Nanobody designs against a DUF433 protein

The starting design was a 126-residue nanobody (VHH) set against a DUF433 domain-containing protein from Anaerolineae. All structures and binding effects here were computed, and none was measured in a laboratory.

Target: MADQPLTLDLTKYIEKRHFGERPHIRGRRIPVALIADARHKQALDITELMEAYTLTEAEVLAALLYYAENQAEIDRYERAYADASTEDWVAHGDDSFLLR

Starting binder: QVQLVESGGGLVQAGDSLRLSCAASGRTSIYYVSGWFRQALGKEREFVAVIESYRGSTYYTDSVKGRFTISRDNAKNTVYLQMNSLKPEDTAVYYCARTENYIDSWSELSTEADYWGQGTQVTVSS

Here is the predicted structure of the unmutated complex.
């Protein structure tokens, strides 16, 4: 008995519209990479991410799933953007998240 | 659904300091980009300073670098503009602006802001 492949169409939640190849939440200008950084480097949980960015649980989970499936590509584009940008924001150190 | 209220403006002498506040109320996101613009009589509104809430990153227009500092108080949902060494050329109505979206460049705030305050007058006399 052959299994039918499982697929998930993330275009309901994720699009590439405002940041070139860098994906973001559909209808919001919140990059997947920003959500993934907050989850993995700042250790925000799902509820905290929902509150931080005013996103639904489905939107947060979709962004994290998309990142997990496309991490190398997303990280490469983020590094390329950071390397090309010479008039970037001036950091005041890691004052980190309002949520901490 | 967010309201921004500026305060702290006034009449001061050249060389004085003022601190402007921009209090956000309503249903606010913890992630935001917020900044200050100013408009002198008969001139176009111009960018002054911006802060992004996630990393605390800032950017300033050249004419205020070293004199103005933008900062935030997370507990009060308030963004500040500390203005030191004020000059008559700093005379303007100061507006705060906010988006709860990410922007790649500080220059996008003027077109991407979802909310604007009513403005507060700063007048610097010689």
């Amino acid at each position: 008995m052959a299994d039918q492949p499982l697929t998930l169409d993330l275009t309901k939640y994720i699009e590439k519209r405002h940041f070139g190849e860098r994906p973001h939440i559909r209808g919001r200008r919140i990059p997947v990479a920003l959500i993934a950084d907050a989850r993995h480097k700042q250790a925000l949980d799902i509820t905290e991410l929902m509150e931080a960015y005013t996103l639904t649980e489905a939107e947060v989970l979709a962004a994290l799933l998309y990142y997990a499936e496309n991490q190398a590509e997303i990280d490469r584009y983020e590094r390329a953007y950071a390397d090309a940008s010479t008039e970037d924001w001036v950091a005041h150190g890691d004052d980190s998240f309002l949520l901490r | 659904q967010v309201q921004l209220v500026e305060s702290g403006g006034g009449l001061v002498q050249a060389g004085d300091s003022l601190r402007l506040s921009c209090a956000a109320s309503g249903r606010t996101s913890i992630y935001y980009v917020s900044g200050w613009f100013r408009q002198a009589l008969g001139k176009e509104r111009e960018f002054v300073a911006v802060i992004e809430s996630y990393r605390g990153s800032t950017y300033y227009t050249d004419s205020v670098k070293g004199r103005f500092t933008i900062s935030r108080d997370n507990a009060k949902n308030t963004v500040y503009l500390q203005m030191n060494s004020l000059k008559p050329e700093d005379t303007a109505v100061y507006y705060c602006a906010r988006t709860e979206n990410y922007i790649d460049s500080w220059s996008e705030l003027s077109t991407e802001a979802d909310y604007w305050g009513q403005g507060t007058q700063v007048t610097v006399s010689s």

Numbering runs sequentially along each chain, not by an antibody scheme. The binder's CDR1 lay against target A52 and Y53, while CDR2 reached target L34, D37 and W89. CDR3 packed against target F19, P31, Y81 and W89 and formed salt bridges with target R22 and R29. Every swap was made in the binder, starting from the best design so far, called the parent.

1. The swap was S to R at position 57, in CDR2, where serine rested against target W89. It was predicted to favor binding, and this design became the parent. Arginine kept that contact and reached target A91. Its longer chain probably covered more of the loop, although a few contacts elsewhere were lost.

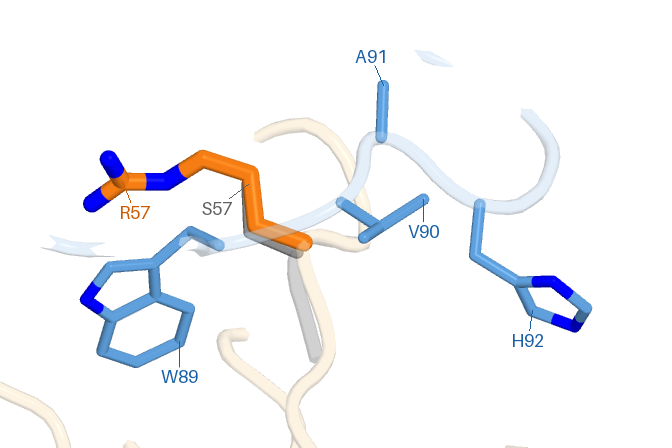
S to R at position 57 near target W89, V90, A91 and H92, with the old side chain gray, the new one orange and target residues blue. Dashes in these pictures mark polar contacts in a single prediction; the text follows the consensus of the predictions, so the two can differ.

2. I to L at position 103 changed a CDR3 residue that packed against target W89. The bottom line was much poorer predicted binding. Leucine made no lasting target contact. The two side chains are equally large and similarly hydrophobic, so isoleucine's branching next to the backbone may have mattered.

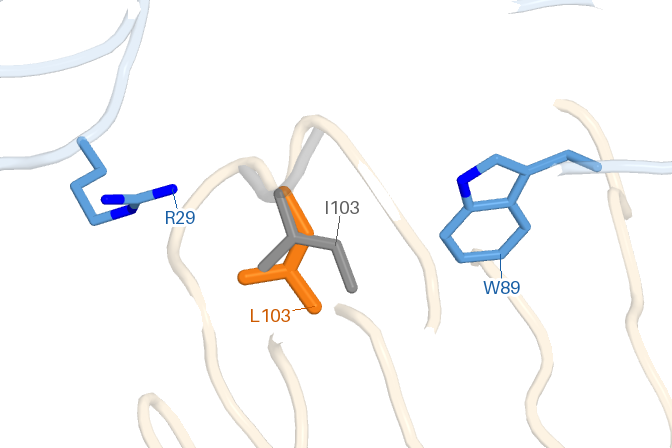
I to L at position 103, with target R29 and W89.

3. D to H at position 104 replaced a CDR3 aspartate that lay against target F19 and Y81 and paired with target R22. Modelled binding was far worse than the parent's. Histidine still touched Y81 and made a backbone hydrogen bond to target W89, but the F19 contact and salt bridge were gone. Removing the negative charge beside R22 was the likely cost.

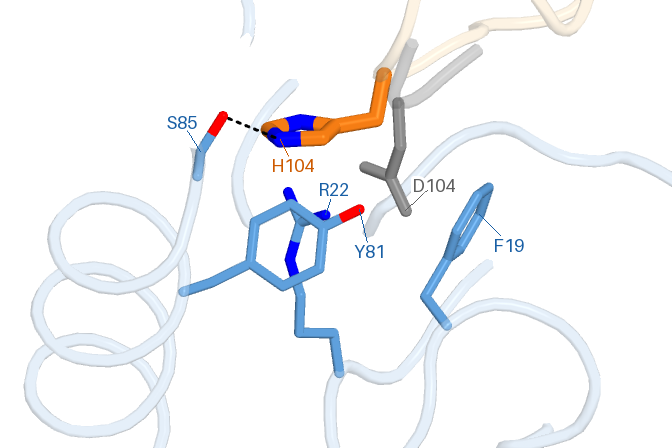
D to H at position 104, with target F19, R22 and Y81.

4. I to T at position 103 altered the side chain resting on target W89. In predicted binding, the parent held a large advantage. The design could not be placed reliably on the target. Threonine branches like isoleucine but is smaller and polar, which suggested that branching alone was not enough.

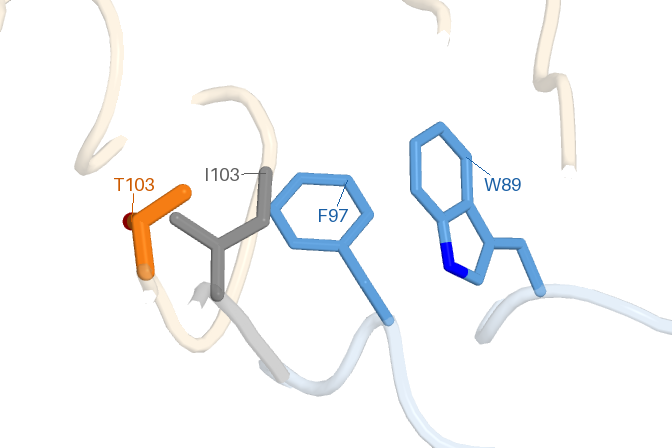
I to T at position 103, with target W89 and F97.

5. This design combined I to N at position 30, R to S at position 57 and W to Y at position 106. In CDR1, I30 had shared a backbone hydrogen bond with target A52 and touched target F97 and L98. R57 had covered target W89 and A91, while W106, in CDR3, hydrogen-bonded to target E87 and lay against W89. Computed engagement fell relative to the parent. Asparagine shifted toward target E51 and T54, serine no longer reached A91, and tyrosine kept only packing against E87. The design could not separate these effects.

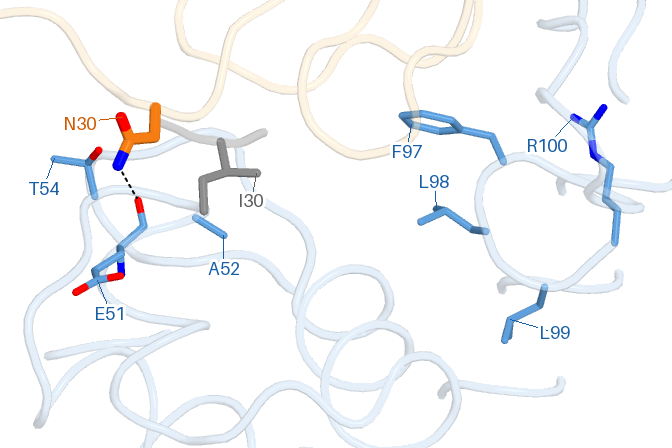
I to N at position 30, with target E51, A52, T54, F97 and L98.

6. N to H at position 101 replaced a CDR3 residue that hydrogen-bonded to target R28 and the backbone of target R29. The swap was predicted to disfavor binding strongly. No trustworthy binding arrangement emerged. A bulkier ring may have been unable to reproduce those close polar contacts.

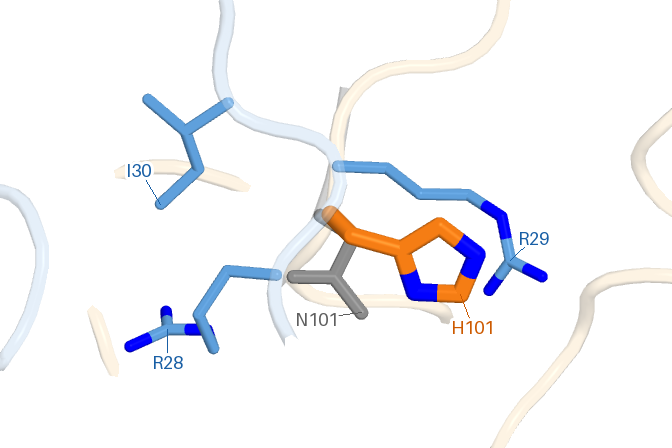
N to H at position 101, with target R28 and R29.

7. I to N at position 30 was made alone, at the residue contacting target A52, F97 and L98. Predicted binding came out poorer. Asparagine bonded to target E51 and T54, but the backbone pairing with A52 disappeared, as did the bonds from binder E100 and N101 to target R28. The short polar side chain may have drawn CDR1 out of register.

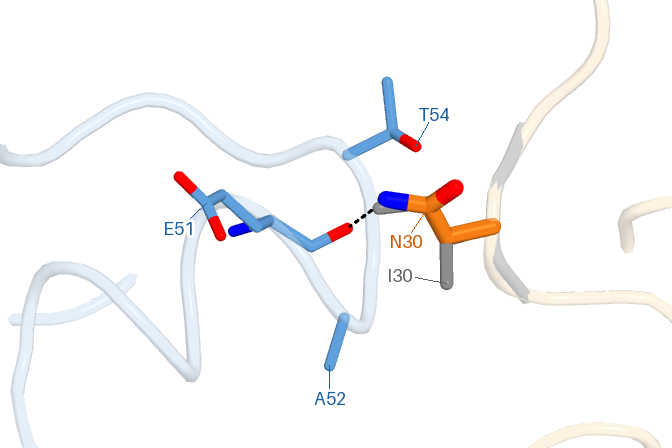
I to N at position 30, with the old binder laid onto the new pose beside target E51, A52 and T54.

8. Y to R at position 54 replaced a CDR2 ring that packed against target L34, Q42 and F97 and hydrogen-bonded to target D37. Binding was expected to be worse than the parent's. Arginine formed a salt bridge with D37 and kept L34, but lost Q42 and F97. The charge pair apparently did not repay the loss of broad aromatic packing.

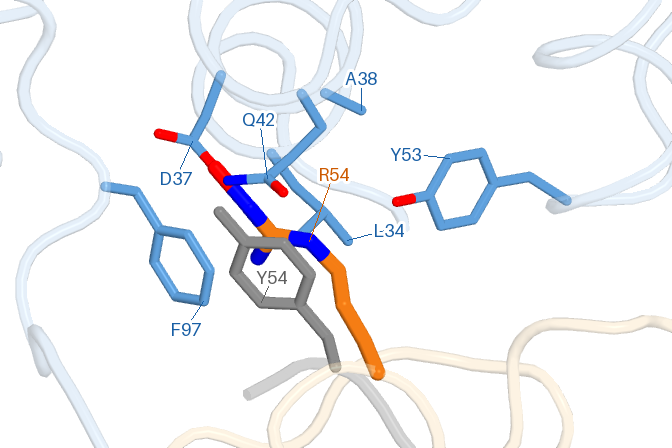
Y to R at position 54, with target L34, D37, Q42 and F97.

9. The swaps were S to A at position 29, I to L at position 30 and W to E at position 106. S29, in CDR1, had hydrogen-bonded to target T54, I30 had met target A52, F97 and L98, and W106 had met target E87 and W89. The modelled comparison went to the parent. Alanine only grazed the target, leucine kept A52 and touched target L99, and glutamate sat near target D88. Both the lost hydrogen bonds and repulsion between the acids could have contributed.

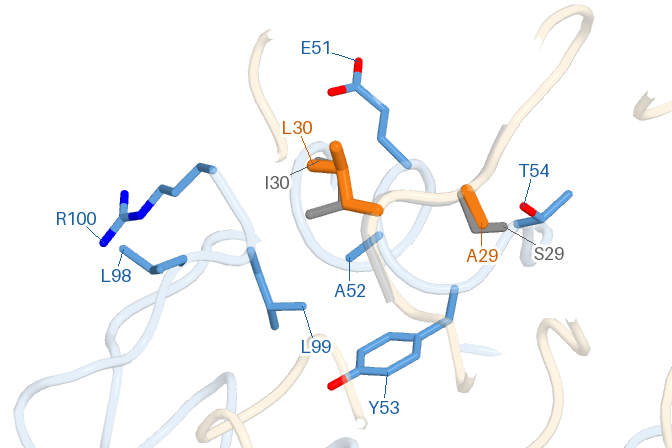
S to A at position 29 and I to L at position 30, with target A52, T54, L98 and L99.

10. I to W at position 103 exchanged the isoleucine against target W89 for a large aromatic residue. Predicted engagement dropped sharply, and the model found no dependable pose. With leucine and threonine also faring badly, this position seemed to need isoleucine's particular size and shape.

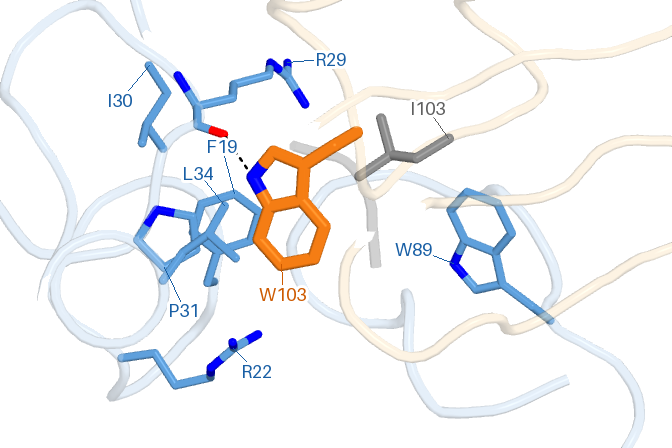
I to W at position 103, with target F19, R29, P31 and W89.

11. E to L at position 52 changed a CDR2 residue lying against target W89. This was computed to work strongly against binding. The design had no reliable placement, and the single known contact did not explain why.

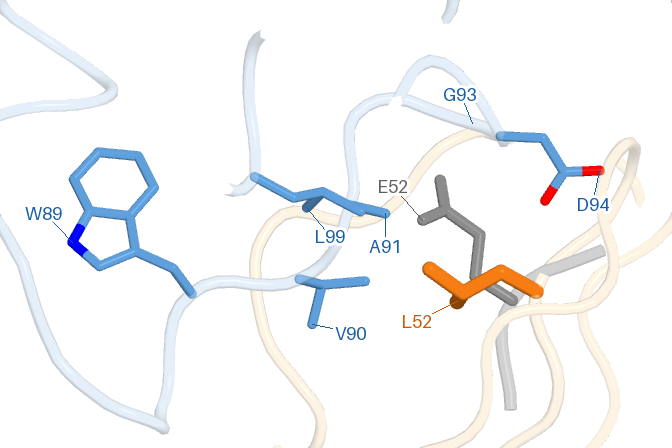
E to L at position 52, with target W89, V90 and A91.

12. S to N at position 29 replaced the hydroxyl that bonded to target T54. The result was much poorer predicted binding. Asparagine kept a bond to T54, but binder I30 lost its backbone pairing with target A52, and contacts with target R28 and F97 were lost too. The larger side chain may have displaced its neighbors.

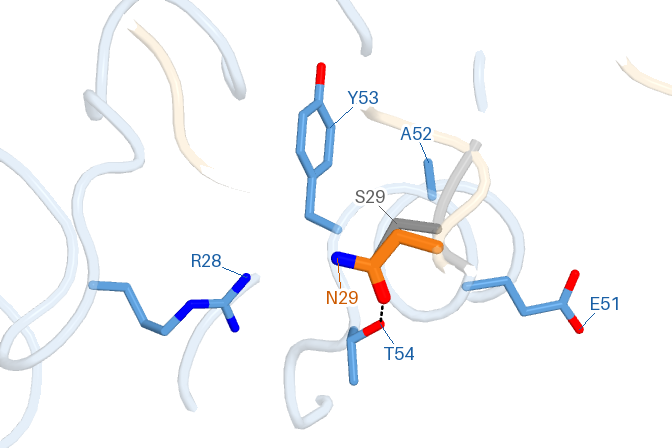
S to N at position 29, with target R28, A52 and T54.

13. S to D at position 29 put an acid in place of the serine bonded to target T54. Modelled binding fell far below the parent's, with no convincing pose. As with asparagine, extra bulk was a plausible cause, perhaps compounded by the charge of nearby target E51.

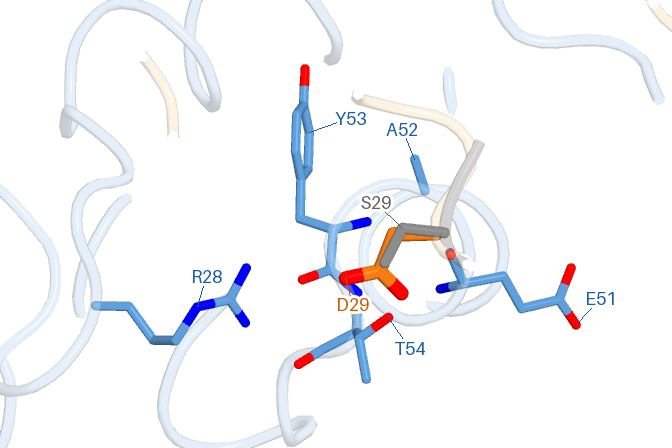
S to D at position 29, with the variant laid onto the parent's pose beside target E51, A52 and T54.

14. S to F at position 105 replaced a CDR3 serine that hydrogen-bonded to target E87. The predicted advantage lay with the parent. Phenylalanine packed against target Y81 but could not bond to E87, and binder Y59 lost contact with target D88. A small donor probably suited this acidic stretch better.

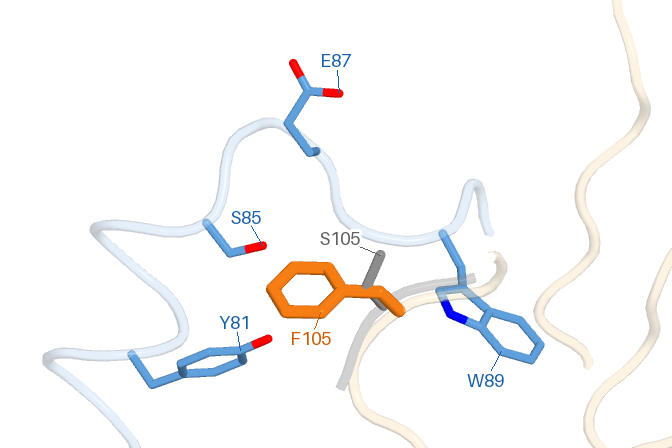
S to F at position 105, with target Y81, E87 and W89.

15. This design combined I to R at position 30, N to D at position 101 and W to F at position 106. I30 had contacted target A52, F97 and L98, N101 target R28 and R29, and W106 target E87 and W89. Computed engagement improved, and all three swaps passed into the new parent. Arginine kept the A52 backbone pairing and formed a salt bridge with target E51, despite lying near target R100. Aspartate paired with R28, and phenylalanine still packed against E87 and W89. Binder E52 and I103 lost their W89 contacts. The new salt bridges plausibly helped, but neither was tested alone.

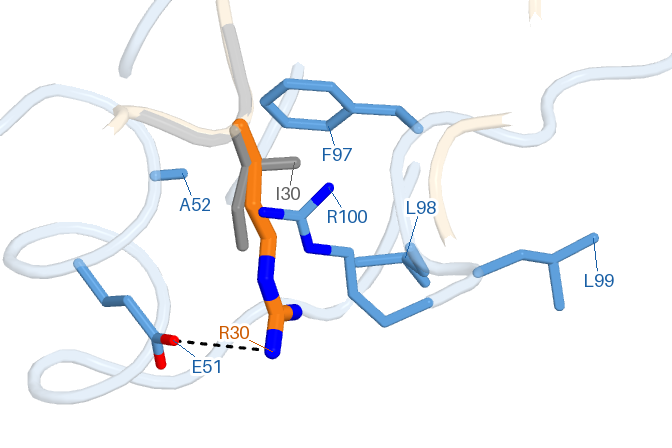
I to R at position 30, with target E51, A52, F97, L98 and R100.

16. F to W at position 106 restored the starting residue, where phenylalanine had packed against target E87 and W89 and bonded to E87 through its backbone. The swap was predicted to favor binding, and this design became the parent. Tryptophan hydrogen-bonded to E87 while packing against W89, and binder E52 regained its W89 contact. The indole NH, a donor that phenylalanine lacks, was the likely reason.

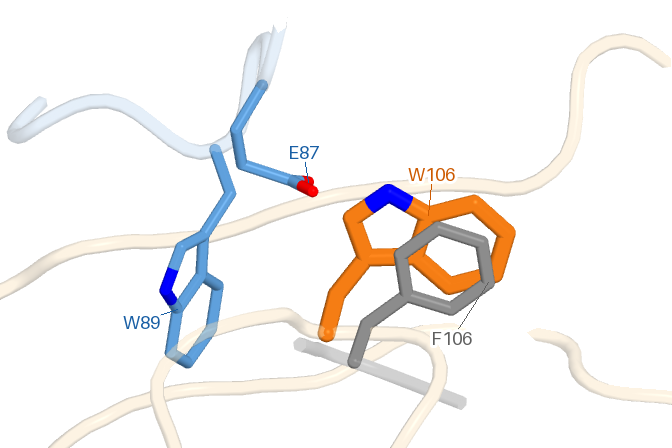
F to W at position 106, with target E87 and W89.

17. The swaps were R to K at position 27, G to F at position 56 and D to P at position 104. R27, in CDR1, had made no lasting contact, and G56, in CDR2, had only brushed target V90, A91, H92 and F97. D104 had packed against target F19 and Y81 and paired with target R22. On balance, predicted binding was poorer. Lysine stayed clear of the target, phenylalanine packed against H92 and F97, and proline kept F19 and Y81 but lost the salt bridge. That loss echoed design 3, although no one swap could be blamed.

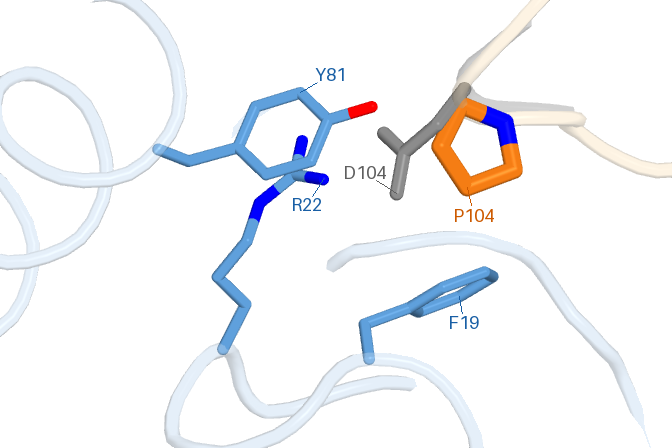
D to P at position 104, with target F19, R22 and Y81.

Design 16 was the best overall, with a confidently modelled interface and far better predicted binding than the start. It carried S to R at position 57, I to R at position 30 and N to D at position 101.

Final binder: QVQLVESGGGLVQAGDSLRLSCAASGRTSRYYVSGWFRQALGKEREFVAVIESYRGRTYYTDSVKGRFTISRDNAKNTVYLQMNSLKPEDTAVYYCARTEDYIDSWSELSTEADYWGQGTQVTVSS

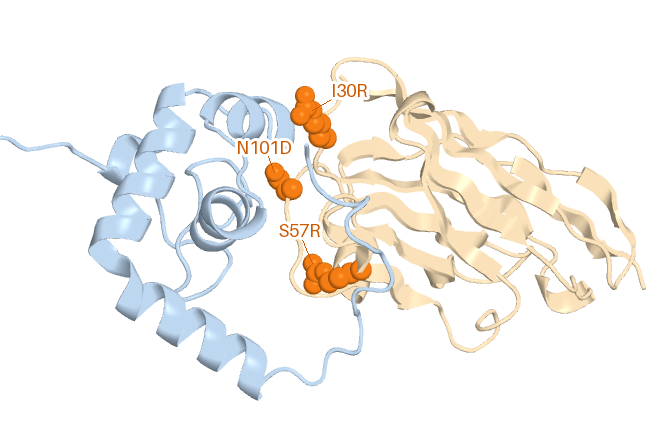
The whole final complex, with the target pale blue, the binder pale orange and side chains that differ from the start as orange spheres.

For this target, the predictions favored surrounding target W89 with binder V50, E52, R57, I103 and W106. Position 57 did better with a long side chain, position 103 with isoleucine specifically, and position 106 with an aromatic residue able to donate a hydrogen bond to target E87. Binder Y31, Y54 and Y102 supplied rings around target L34. The favored design also matched charges, with binder D104, D101 and E112 facing target R22, R28 and R29, and binder R30 facing target E51, though positions 30 and 101 improved only as part of a combination. Small hydroxyl side chains suited binder positions 29 and 105. The predictions argued against enlarging those serines, disturbing the CDR1 backbone pairing with target A52, removing the acids at binder positions 52 and 104, placing histidine at 101, or trading the ring at 54 for a salt bridge.